# Mutating an antibody against an ATP-cone domain protein

The target is an ATP-cone domain-containing protein from the Microgenomates group.

Target sequence: MKLWYDIEAMELMIRKRNGNLEPYDAEKIVRVTTAAGLRPIDASELAEKVTRWIELQAKKNPQVTSIQIRDKVFKELEKVNKYASGLYAWYQNLKDKKYTARD

Starting antibody Fv, numbered sequentially along each chain: VH: QVQLQQSGAEVKKPGESLKISCKGSGYSFDLHPIGWVRQMPGKGLEWMGIIDPDESDSRYSPSFQGQVTISADKSISTAYMQWSSLKASDTAMYYCARSYELDEDDDFYGLIFPFDIWGQGTMVTVSS VL: DIQMTQSPSTLSASVGDRVTITCRASQSIGNDLAWYQQKPGKAPKLLIYQAYTLQSGVPSRFSGSESGTEFTLTISSLQPDDFATYYCQQILTLPLTFGQGTKLEIK

This is the structural model for those sequences.
Amino acid sequence: MKLWYDIEAMELMIRKRNGNLEPYDAEKIVRVTTAAGLRPIDASELAEKVTRWIELQAKKNPQVTSIQIRDKVFKELEKVNKYASGLYAWYQNLKDKKYTARD
Amino acid sequence: QVQLQQSGAEVKKPGESLKISCKGSGYSFDLHPIGWVRQMPGKGLEWMGIIDPDESDSRYSPSFQGQVTISADKSISTAYMQWSSLKASDTAMYYCARSYELDEDDDFYGLIFPFDIWGQGTMVTVSS
Amino acid sequence: DIQMTQSPSTLSASVGDRVTITCRASQSIGNDLAWYQQKPGKAPKLLIYQAYTLQSGVPSRFSGSESGTEFTLTISSLQPDDFATYYCQQILTLPLTFGQGTKLEIK
């Protein structure tokens, strides 16, 4: 219930690596951490922590980046599940390579 | 054209070793994982594992962990599956398949692992 | 691990029929499901990914749908070329488990 109580986070904009802005979407964090091996409940709980962190960052620095979110997700995963943090890093390495290979 | 070319059929005896290959062409081999799928005669598809060929970092199904070795040599765009000691129950068709990440618009959220390109298969027969 | 249960195991139908094949996941996978077609003696071919999206080159008579953990592959008007075995696969998390398969037989 509280996780889904919103939230002015629908107004949060994230700067992607390509420079574009897009609305923050906590469900994408739930999906990727579930893919990394978290139970859906634990993935939702982690996404809540990251959302609160983003809200605080936006007060300090209005341009929250997708890389900052990625790094925060990794740090939270390390705290709760070593296997999941490793698999998340494996996923992110694949994605990073594709960005550097675009040209 | 993107292709995965697998090594030819194998007829082996129990206890022998075997290494089969899967060569990719027409794409950047090191940017896409290679998955391996077993199909026993008359049976369905079984996911065996997946490898990031750039780092030679493999992940296995629990059912196959310790049973096979998945490896890659990115310098020749080739992935491998290897048995140290074959059993009659290893008789099957073995496919390699490219895992294409379809979530290119999201630069941090998630990966999607459909197998969009498949090799032709390598039939392995293990009998006395 | 996520189990994928397909039904029916075998389906017989005539050219022109509308057919449906069902796949159920043992837990929520969102829309992270793929469908494959395999003809005898051939490698599987990707038909649909993310539950709904047709792979390039796949005829529009194929479609996918989702309700909770239940996924459906539909062929709106069966053609002779559609004789094959169909597999679902969850593509959310490792291990990337397949369903058992559905053999579609055409008279």

Every structure and binding outcome described here is a computational prediction, not a measurement.

## Heavy-chain Asp107Asn + Gly110Asn, light-chain Leu92Thr

This first candidate is predicted to bind worse than the starting design, which remains the baseline. In CDR-H3, Asp107 forms a salt bridge with target Arg17 and a hydrogen bond with target Ser66. Neutral Asn107 loses both and, like Asn110, makes a backbone hydrogen bond to target Lys95. In CDR-L3, the shorter Thr92 gives up leucine's packing against target Ala35. Either loss could matter.

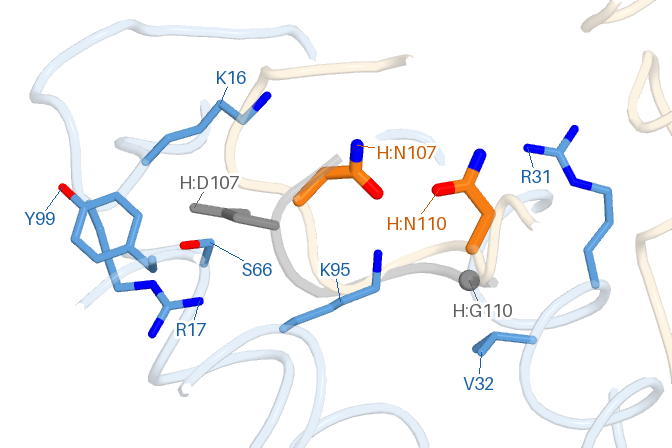
Heavy-chain Asp107Asn + Gly110Asn near target Arg17, Ser66 and Lys95, with old side chains gray, new ones orange and target residues blue. Dashes in these pictures mark polar contacts in a single prediction; the text follows the consensus of the predictions, so the two can differ.

## Heavy-chain Glu104Asp + Phe108Met + Gly110Tyr

These CDR-H3 mutations are predicted to be tolerated, without improving on the baseline. Met108 keeps phenylalanine's contacts with target Ser66 and Ile69 but loses those with Arg70 and Gln92. Tyr110 adds packing against target Tyr91, Gln92 and Lys95, which may compensate. Position 104 only grazes the target with either acid.

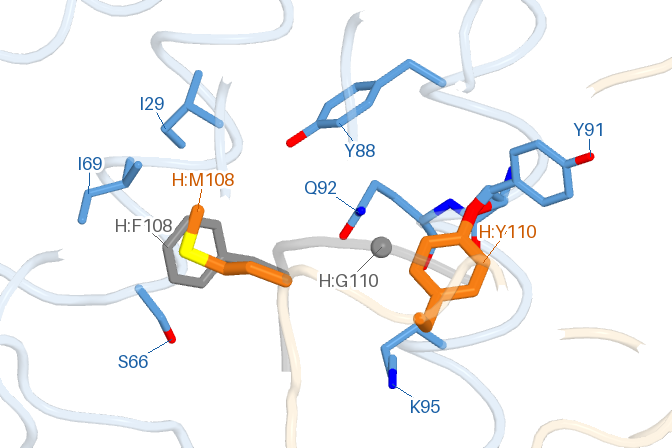
Heavy-chain Phe108Met + Gly110Tyr with target Ser66, Ile69, Tyr91, Gln92 and Lys95.

## Heavy-chain Arg59Met, light-chain Leu92Met + Leu94Gln

The combination is expected to reduce affinity and is dropped. Heavy-chain Met59, in CDR-H2, adds target Trp90 to its contact with Leu87. In CDR-L3, Met92 shifts from target Ala35 to Thr34, while Gln94 stays against target Leu87 and hydrogen-bonds to Tyr91. The contacts offer no clear explanation, though a polar amide may be a poor neighbor for Leu87.

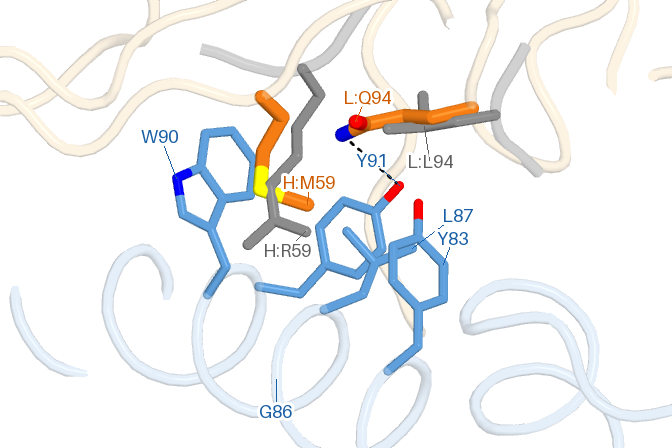
Heavy-chain Arg59Met and light-chain Leu94Gln with target Leu87, Trp90 and Tyr91.

## Heavy-chain Leu111Ala

Leu111Ala scores level with the baseline, so leucine stays. Alanine still touches target Tyr91, but loses the packing on target Leu94 and the backbone hydrogen bond to Arg31. In this design, the CDR-H3 leucine seems to contribute less than its contacts suggest.

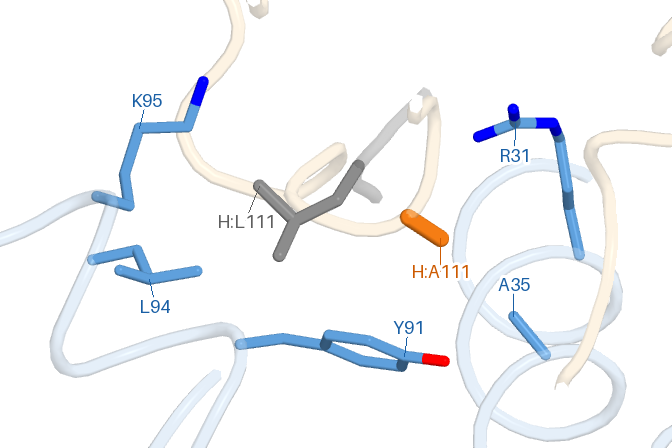
Heavy-chain Leu111Ala with target Arg31, Tyr91 and Leu94.

## Heavy-chain Asp103Phe

Asp103Phe leaves predicted binding essentially unchanged and is not kept. The CDR-H3 aspartate only brushes target Lys95, whereas the ring lies against target Lys98, and heavy-chain Asp106 gains a salt bridge to target Lys16. Additional contacts evidently need not mean a better design.

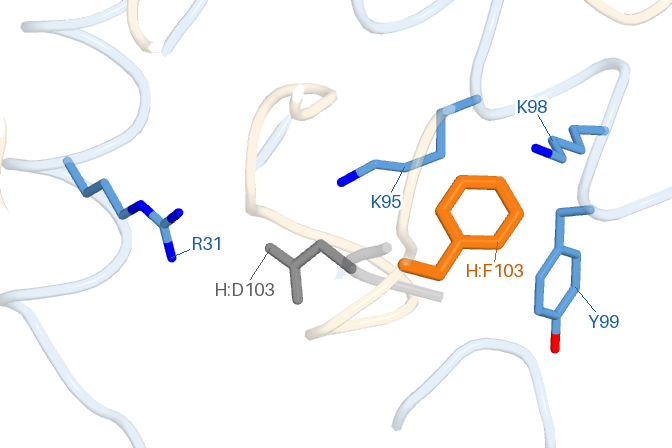
Heavy-chain Asp103Phe with target Lys95, Lys98 and Tyr99.

## Heavy-chain Leu31Asp + Ile50Phe + Asp105Tyr

This trio is predicted to be severely damaging and is discarded. In the baseline, Leu31 in CDR-H1 rests on target Lys97 and Ala101, Ile50 in CDR-H2 on target Trp90, and Asp105 in CDR-H3 makes a backbone hydrogen bond to target Lys16. The mutant cannot be placed reliably on the target, so its contacts are unknown. Crowding beside Trp90 or the loss of a nonpolar contact are only possibilities.

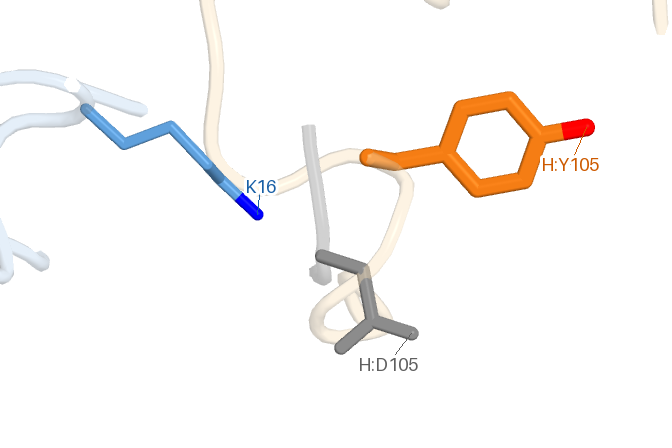
Heavy-chain Asp105Tyr with target Lys16.

## Heavy-chain Leu111Ile

Leu111Ile is predicted to be neutral, and the baseline stands. Isoleucine branches closer to the backbone and merely skims target Arg31 and Val32, giving up the packing on target Tyr91 and Leu94. As with alanine, those contacts appear dispensable here.

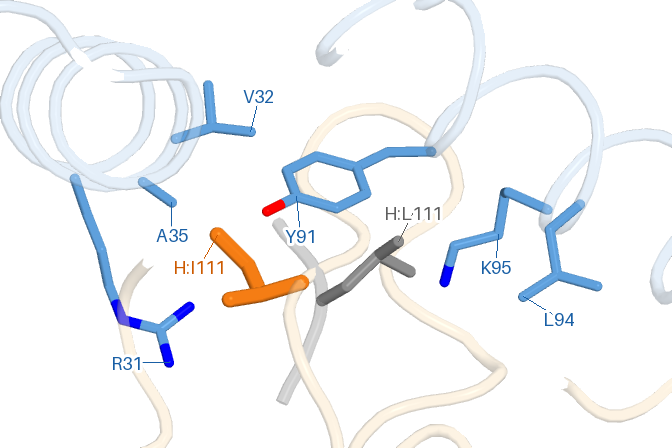
Heavy-chain Leu111Ile with target Arg31, Val32, Tyr91 and Leu94.

## Heavy-chain His32Tyr + Tyr109Phe, light-chain Gly30Tyr

Together these are expected to enhance affinity, and the candidate becomes the baseline. Heavy-chain Tyr32, in CDR-H1, packs against target Lys98, which histidine hardly reached. Phe109, in CDR-H3, keeps target Lys28 and adds Val32 and a backbone hydrogen bond to Lys95.

In CDR-L1, where glycine made no lasting contact, Tyr30 lies against target Glu27 and Arg31 and hydrogen-bonds to Glu27. Light-chain Asn31 also gains a hydrogen bond to target Arg31. Rings can cover the nonpolar stems of long charged side chains, which may explain the gain, although no mutation is tested alone.

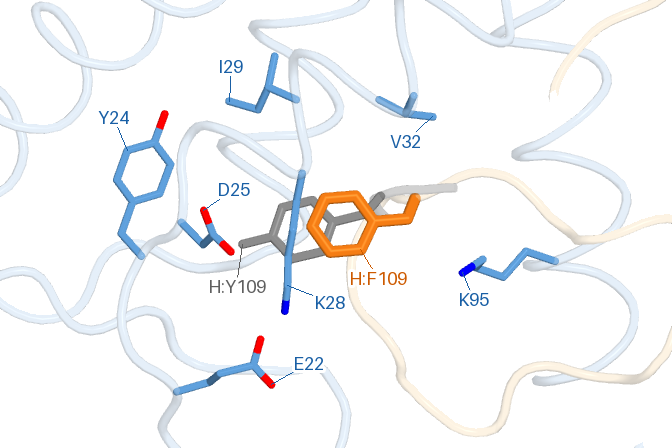
Heavy-chain Tyr109Phe with target Lys28, Ile29, Val32 and Lys95.

## Heavy-chain Asp107Ser

Asp107Ser is predicted to weaken binding, so aspartate stays. In the current baseline it lies against target Lys16. Serine instead touches target Arg17 and hydrogen-bonds to Ser66, while heavy-chain Phe113 loses target Tyr91. The negative charge probably suits this basic loop of the target, consistent with the earlier candidate carrying Asn107.

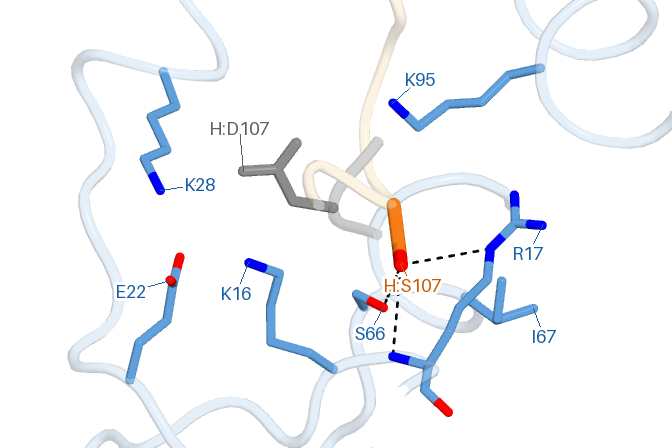
Heavy-chain Asp107Ser with target Lys16, Arg17 and Ser66.

## Heavy-chain Leu102Glu

Predicted affinity holds steady with Leu102Glu, which is not adopted. Neither side chain engages the target consistently. Elsewhere in CDR-H3, Ile112 gains target Trp90, while Phe109 loses its backbone hydrogen bond to target Lys95 and Phe113 loses target Tyr91. That last contact alone is therefore unlikely to explain the Asp107Ser result.

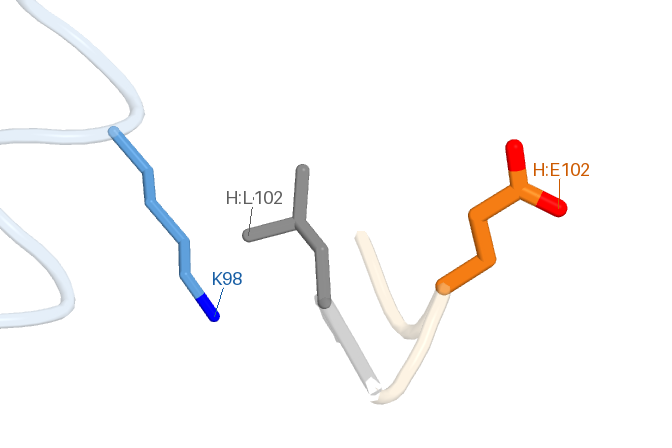
Heavy-chain Leu102Glu with target Lys98.

## Heavy-chain Asp105His + Asp106Tyr, light-chain Thr93Ser

This candidate scores below the baseline and is set aside. His105 trades a salt bridge with target Lys16 for a backbone hydrogen bond, though it also removes a negative charge near target Glu22. Tyr106 leaves target Tyr99 for a backbone hydrogen bond to Lys95. In CDR-L3, Ser93 still touches target Ala35 but loses threonine's hydrogen bond to its backbone. Removing two acids from a loop facing lysines is one plausible cost.

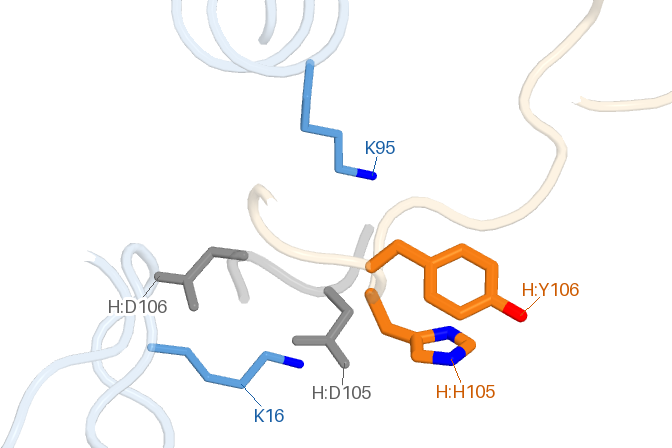
Heavy-chain Asp105His + Asp106Tyr with target Lys16 and Lys95, the old binder overlaid on the new pose.

## Heavy-chain Asp57Ser + Gly110Asp, light-chain Leu92Tyr

The set is predicted to be advantageous and is carried forward as the baseline. Light-chain Tyr92 keeps leucine's packing on target Ala35 and adds hydrogen bonds to the backbone of target Arg31 and Ala35. Ser57, in CDR-H2, hydrogen-bonds to target Trp90 without aspartate's packing. Asp110 makes only glancing contacts, but neighboring Leu111 gains target Val32. Tyrosine's reach and hydroxyl offer an appealing explanation, though the three effects cannot be separated.

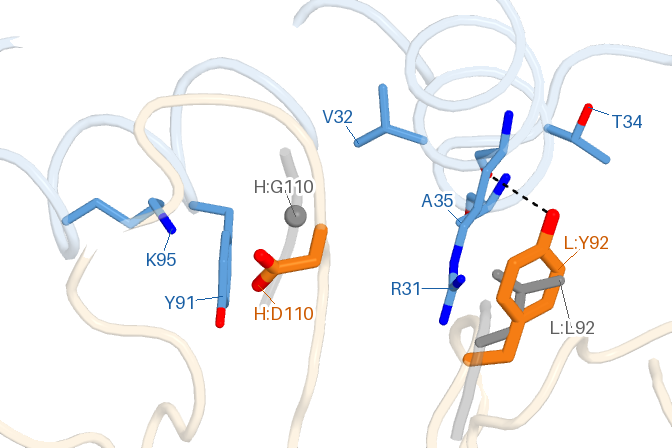
Light-chain Leu92Tyr and heavy-chain Gly110Asp with target Arg31, Val32, Ala35 and Tyr91.

## Heavy-chain Asp30Thr

Asp30Thr is predicted to bind about as well as the baseline, which is retained. Both residues only graze target Lys97, suggesting that little depends on this CDR-H1 side chain. Light-chain Tyr92 picks up a hydrogen bond to target Thr34 without evident benefit.

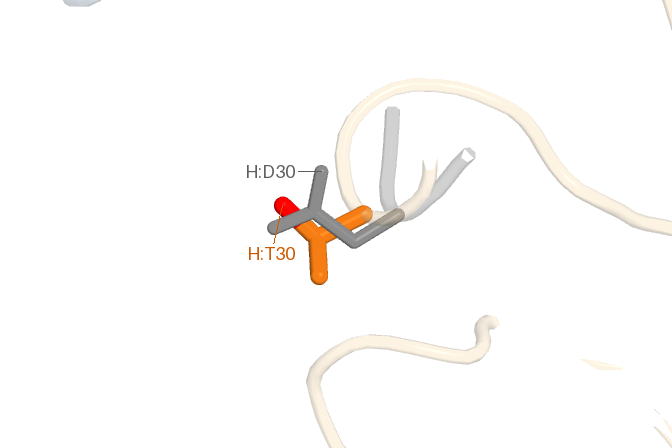
Heavy-chain Asp30Thr, with no target residue close enough to be drawn.

## Light-chain Tyr30Gly + Asp32Glu + Tyr92Leu

These mutations are expected to reduce affinity sharply and are rejected. Gly30 loses the contacts with target Glu27 and Arg31, and Leu92 touches target Ala35 without tyrosine's hydrogen bonds. Glu32 preserves the salt bridge to target Arg31, which points toward the two missing tyrosines. Several CDR-H3 contacts also disappear, so the effect may extend beyond the light chain.

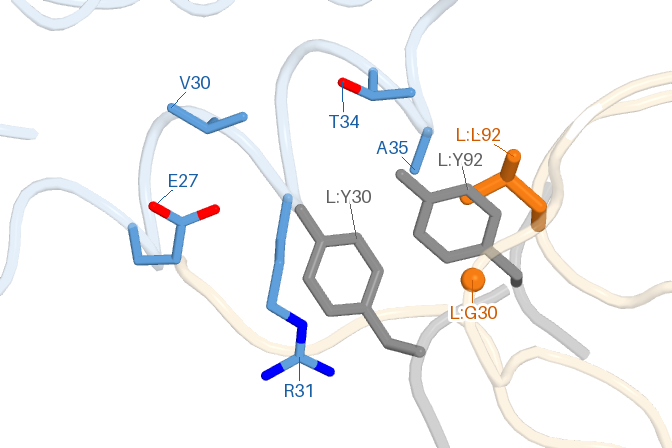
Light-chain Tyr30Gly + Tyr92Leu with target Glu27, Arg31, Thr34 and Ala35.

## Heavy-chain Ser57Phe

Ser57Phe is predicted to strengthen binding and gives a new baseline. Serine's hydrogen bond to target Trp90 is replaced by a ring packed against both Leu87 and Trp90. On the heavy chain, Asp52 now hydrogen-bonds to that tryptophan, Pro33 packs against it, and Arg59 reaches target Tyr83, while some packing on target Leu94, Lys97 and Ala101 is lost. This gain belongs to a single mutation, and probably comes from covering a hydrophobic patch on the helix.

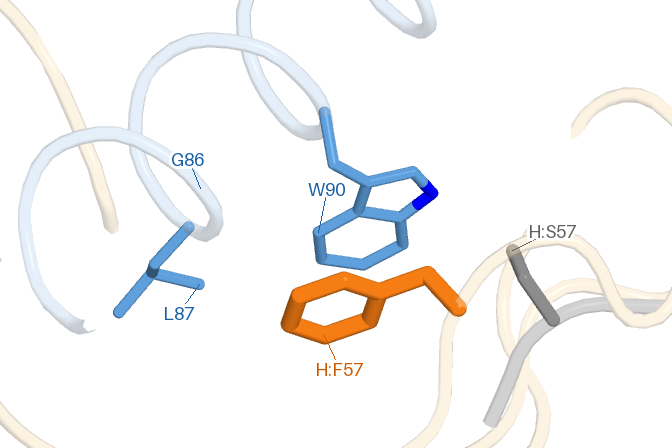
Heavy-chain Ser57Phe with target Gly86, Leu87 and Trp90.

## Heavy-chain Phe57Ser + Phe108Leu + Leu111Gly

The candidate scores far below the baseline and goes no further. Ser57 undoes the ring's packing on target Leu87 and Trp90. Phe108 spans target Arg17, Ser66, Ile67 and Arg70, whereas Leu108 reaches only Ile69 and Arg70. Gly111 abandons target Val32, Ala36, Leu87 and Tyr91, all of which leucine now touches. Serine is already predicted to be poorer at 57, and the two smaller CDR-H3 residues may add to the loss.

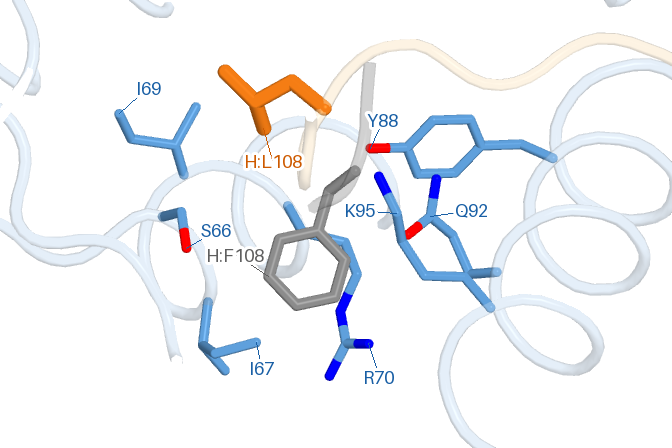
Heavy-chain Phe108Leu with target Ser66, Ile67, Ile69 and Arg70.

## Heavy-chain Leu31Phe + Leu111Pro, light-chain Thr93Gly

This combination is predicted to bind worse, leaving the baseline in place. Phe31 adds target Ala101 to its Lys97 contact. Pro111 touches target Tyr91 and Leu94 but loses Val32, Ala36 and Leu87, and heavy-chain Ile112 loses its backbone hydrogen bond to target Tyr91, perhaps because proline constrains the loop. Light-chain Gly93 gives up both packing and hydrogen bonding with target Ala35, another possible cost.

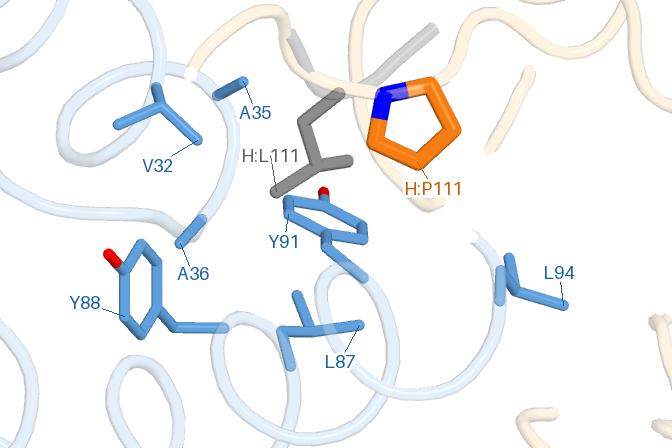
Heavy-chain Leu111Pro with target Val32, Ala36, Leu87, Tyr91 and Leu94.

## Heavy-chain Phe57Leu + Asp110Ile + Leu111Glu

The three are predicted to weaken binding greatly and are not kept. Leu57 retains target Trp90 but not Leu87. Ile110 gains packing on target Tyr91 and Gln92, while Glu111 leaves leucine's hydrophobic site and only brushes target Arg31. A carboxylate is costly to bury among nonpolar residues, which may contribute alongside the loss of the ring at 57.

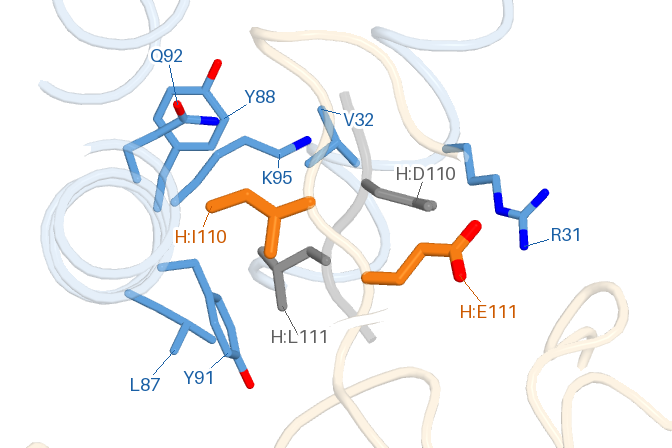
Heavy-chain Asp110Ile + Leu111Glu with target Arg31, Val32, Leu87, Tyr91 and Gln92.

## The final design and what the target favors

The best design is the baseline established by Ser57Phe. It carries heavy-chain His32Tyr + Asp57Phe + Tyr109Phe + Gly110Asp and light-chain Gly30Tyr + Leu92Tyr. It is predicted to bind far better than the starting antibody, with a confidently modelled interface.

Final sequence: VH: QVQLQQSGAEVKKPGESLKISCKGSGYSFDLYPIGWVRQMPGKGLEWMGIIDPDESFSRYSPSFQGQVTISADKSISTAYMQWSSLKASDTAMYYCARSYELDEDDDFFDLIFPFDIWGQGTMVTVSS VL: DIQMTQSPSTLSASVGDRVTITCRASQSIYNDLAWYQQKPGKAPKLLIYQAYTLQSGVPSRFSGSESGTEFTLTISSLQPDDFATYYCQQIYTLPLTFGQGTKLEIK

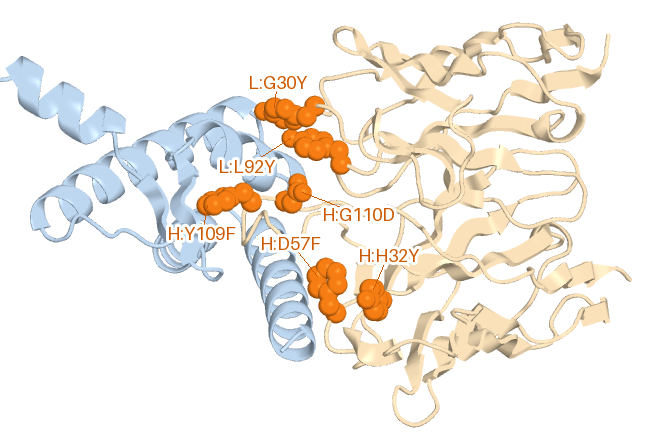
The final complex, with the target pale blue, the binder pale orange and side chains that differ from the start shown as orange spheres.

The predictions favor nonpolar coverage of target Leu87, Trp90 and Tyr91. Phenylalanine at heavy-chain 57 has the most direct support, with heavy-chain Pro33, Leu111 and Phe113 and light-chain Leu94 sharing that surface. Heavy-chain Phe108 and Phe109 extend the packing toward target Arg70 and Lys28, and heavy-chain Tyr32 covers target Lys98.

Along the target helix from Glu27 to Ala35, the predictions favor side chains that both pack and hydrogen-bond: light-chain Tyr30, Tyr92 and Thr93, although this evidence comes from combined mutations. Acids suit the target's basic residues, with heavy-chain Asp52 and Asp54 paired with target Lys97, light-chain Asp32 with target Arg31, and heavy-chain Asp105 and Asp107 in the loop that faces target Lys16 and Lys95.

The changes to avoid are neutralizing heavy-chain Asp107, shrinking heavy-chain Phe57 and removing the two light-chain tyrosines. Heavy-chain 111 tolerates alanine or isoleucine in the starting design, but glycine, proline and glutamate appear only in later candidates predicted to bind worse. The substitutions tried at heavy-chain 30, 102 and 103 offer no predicted gain.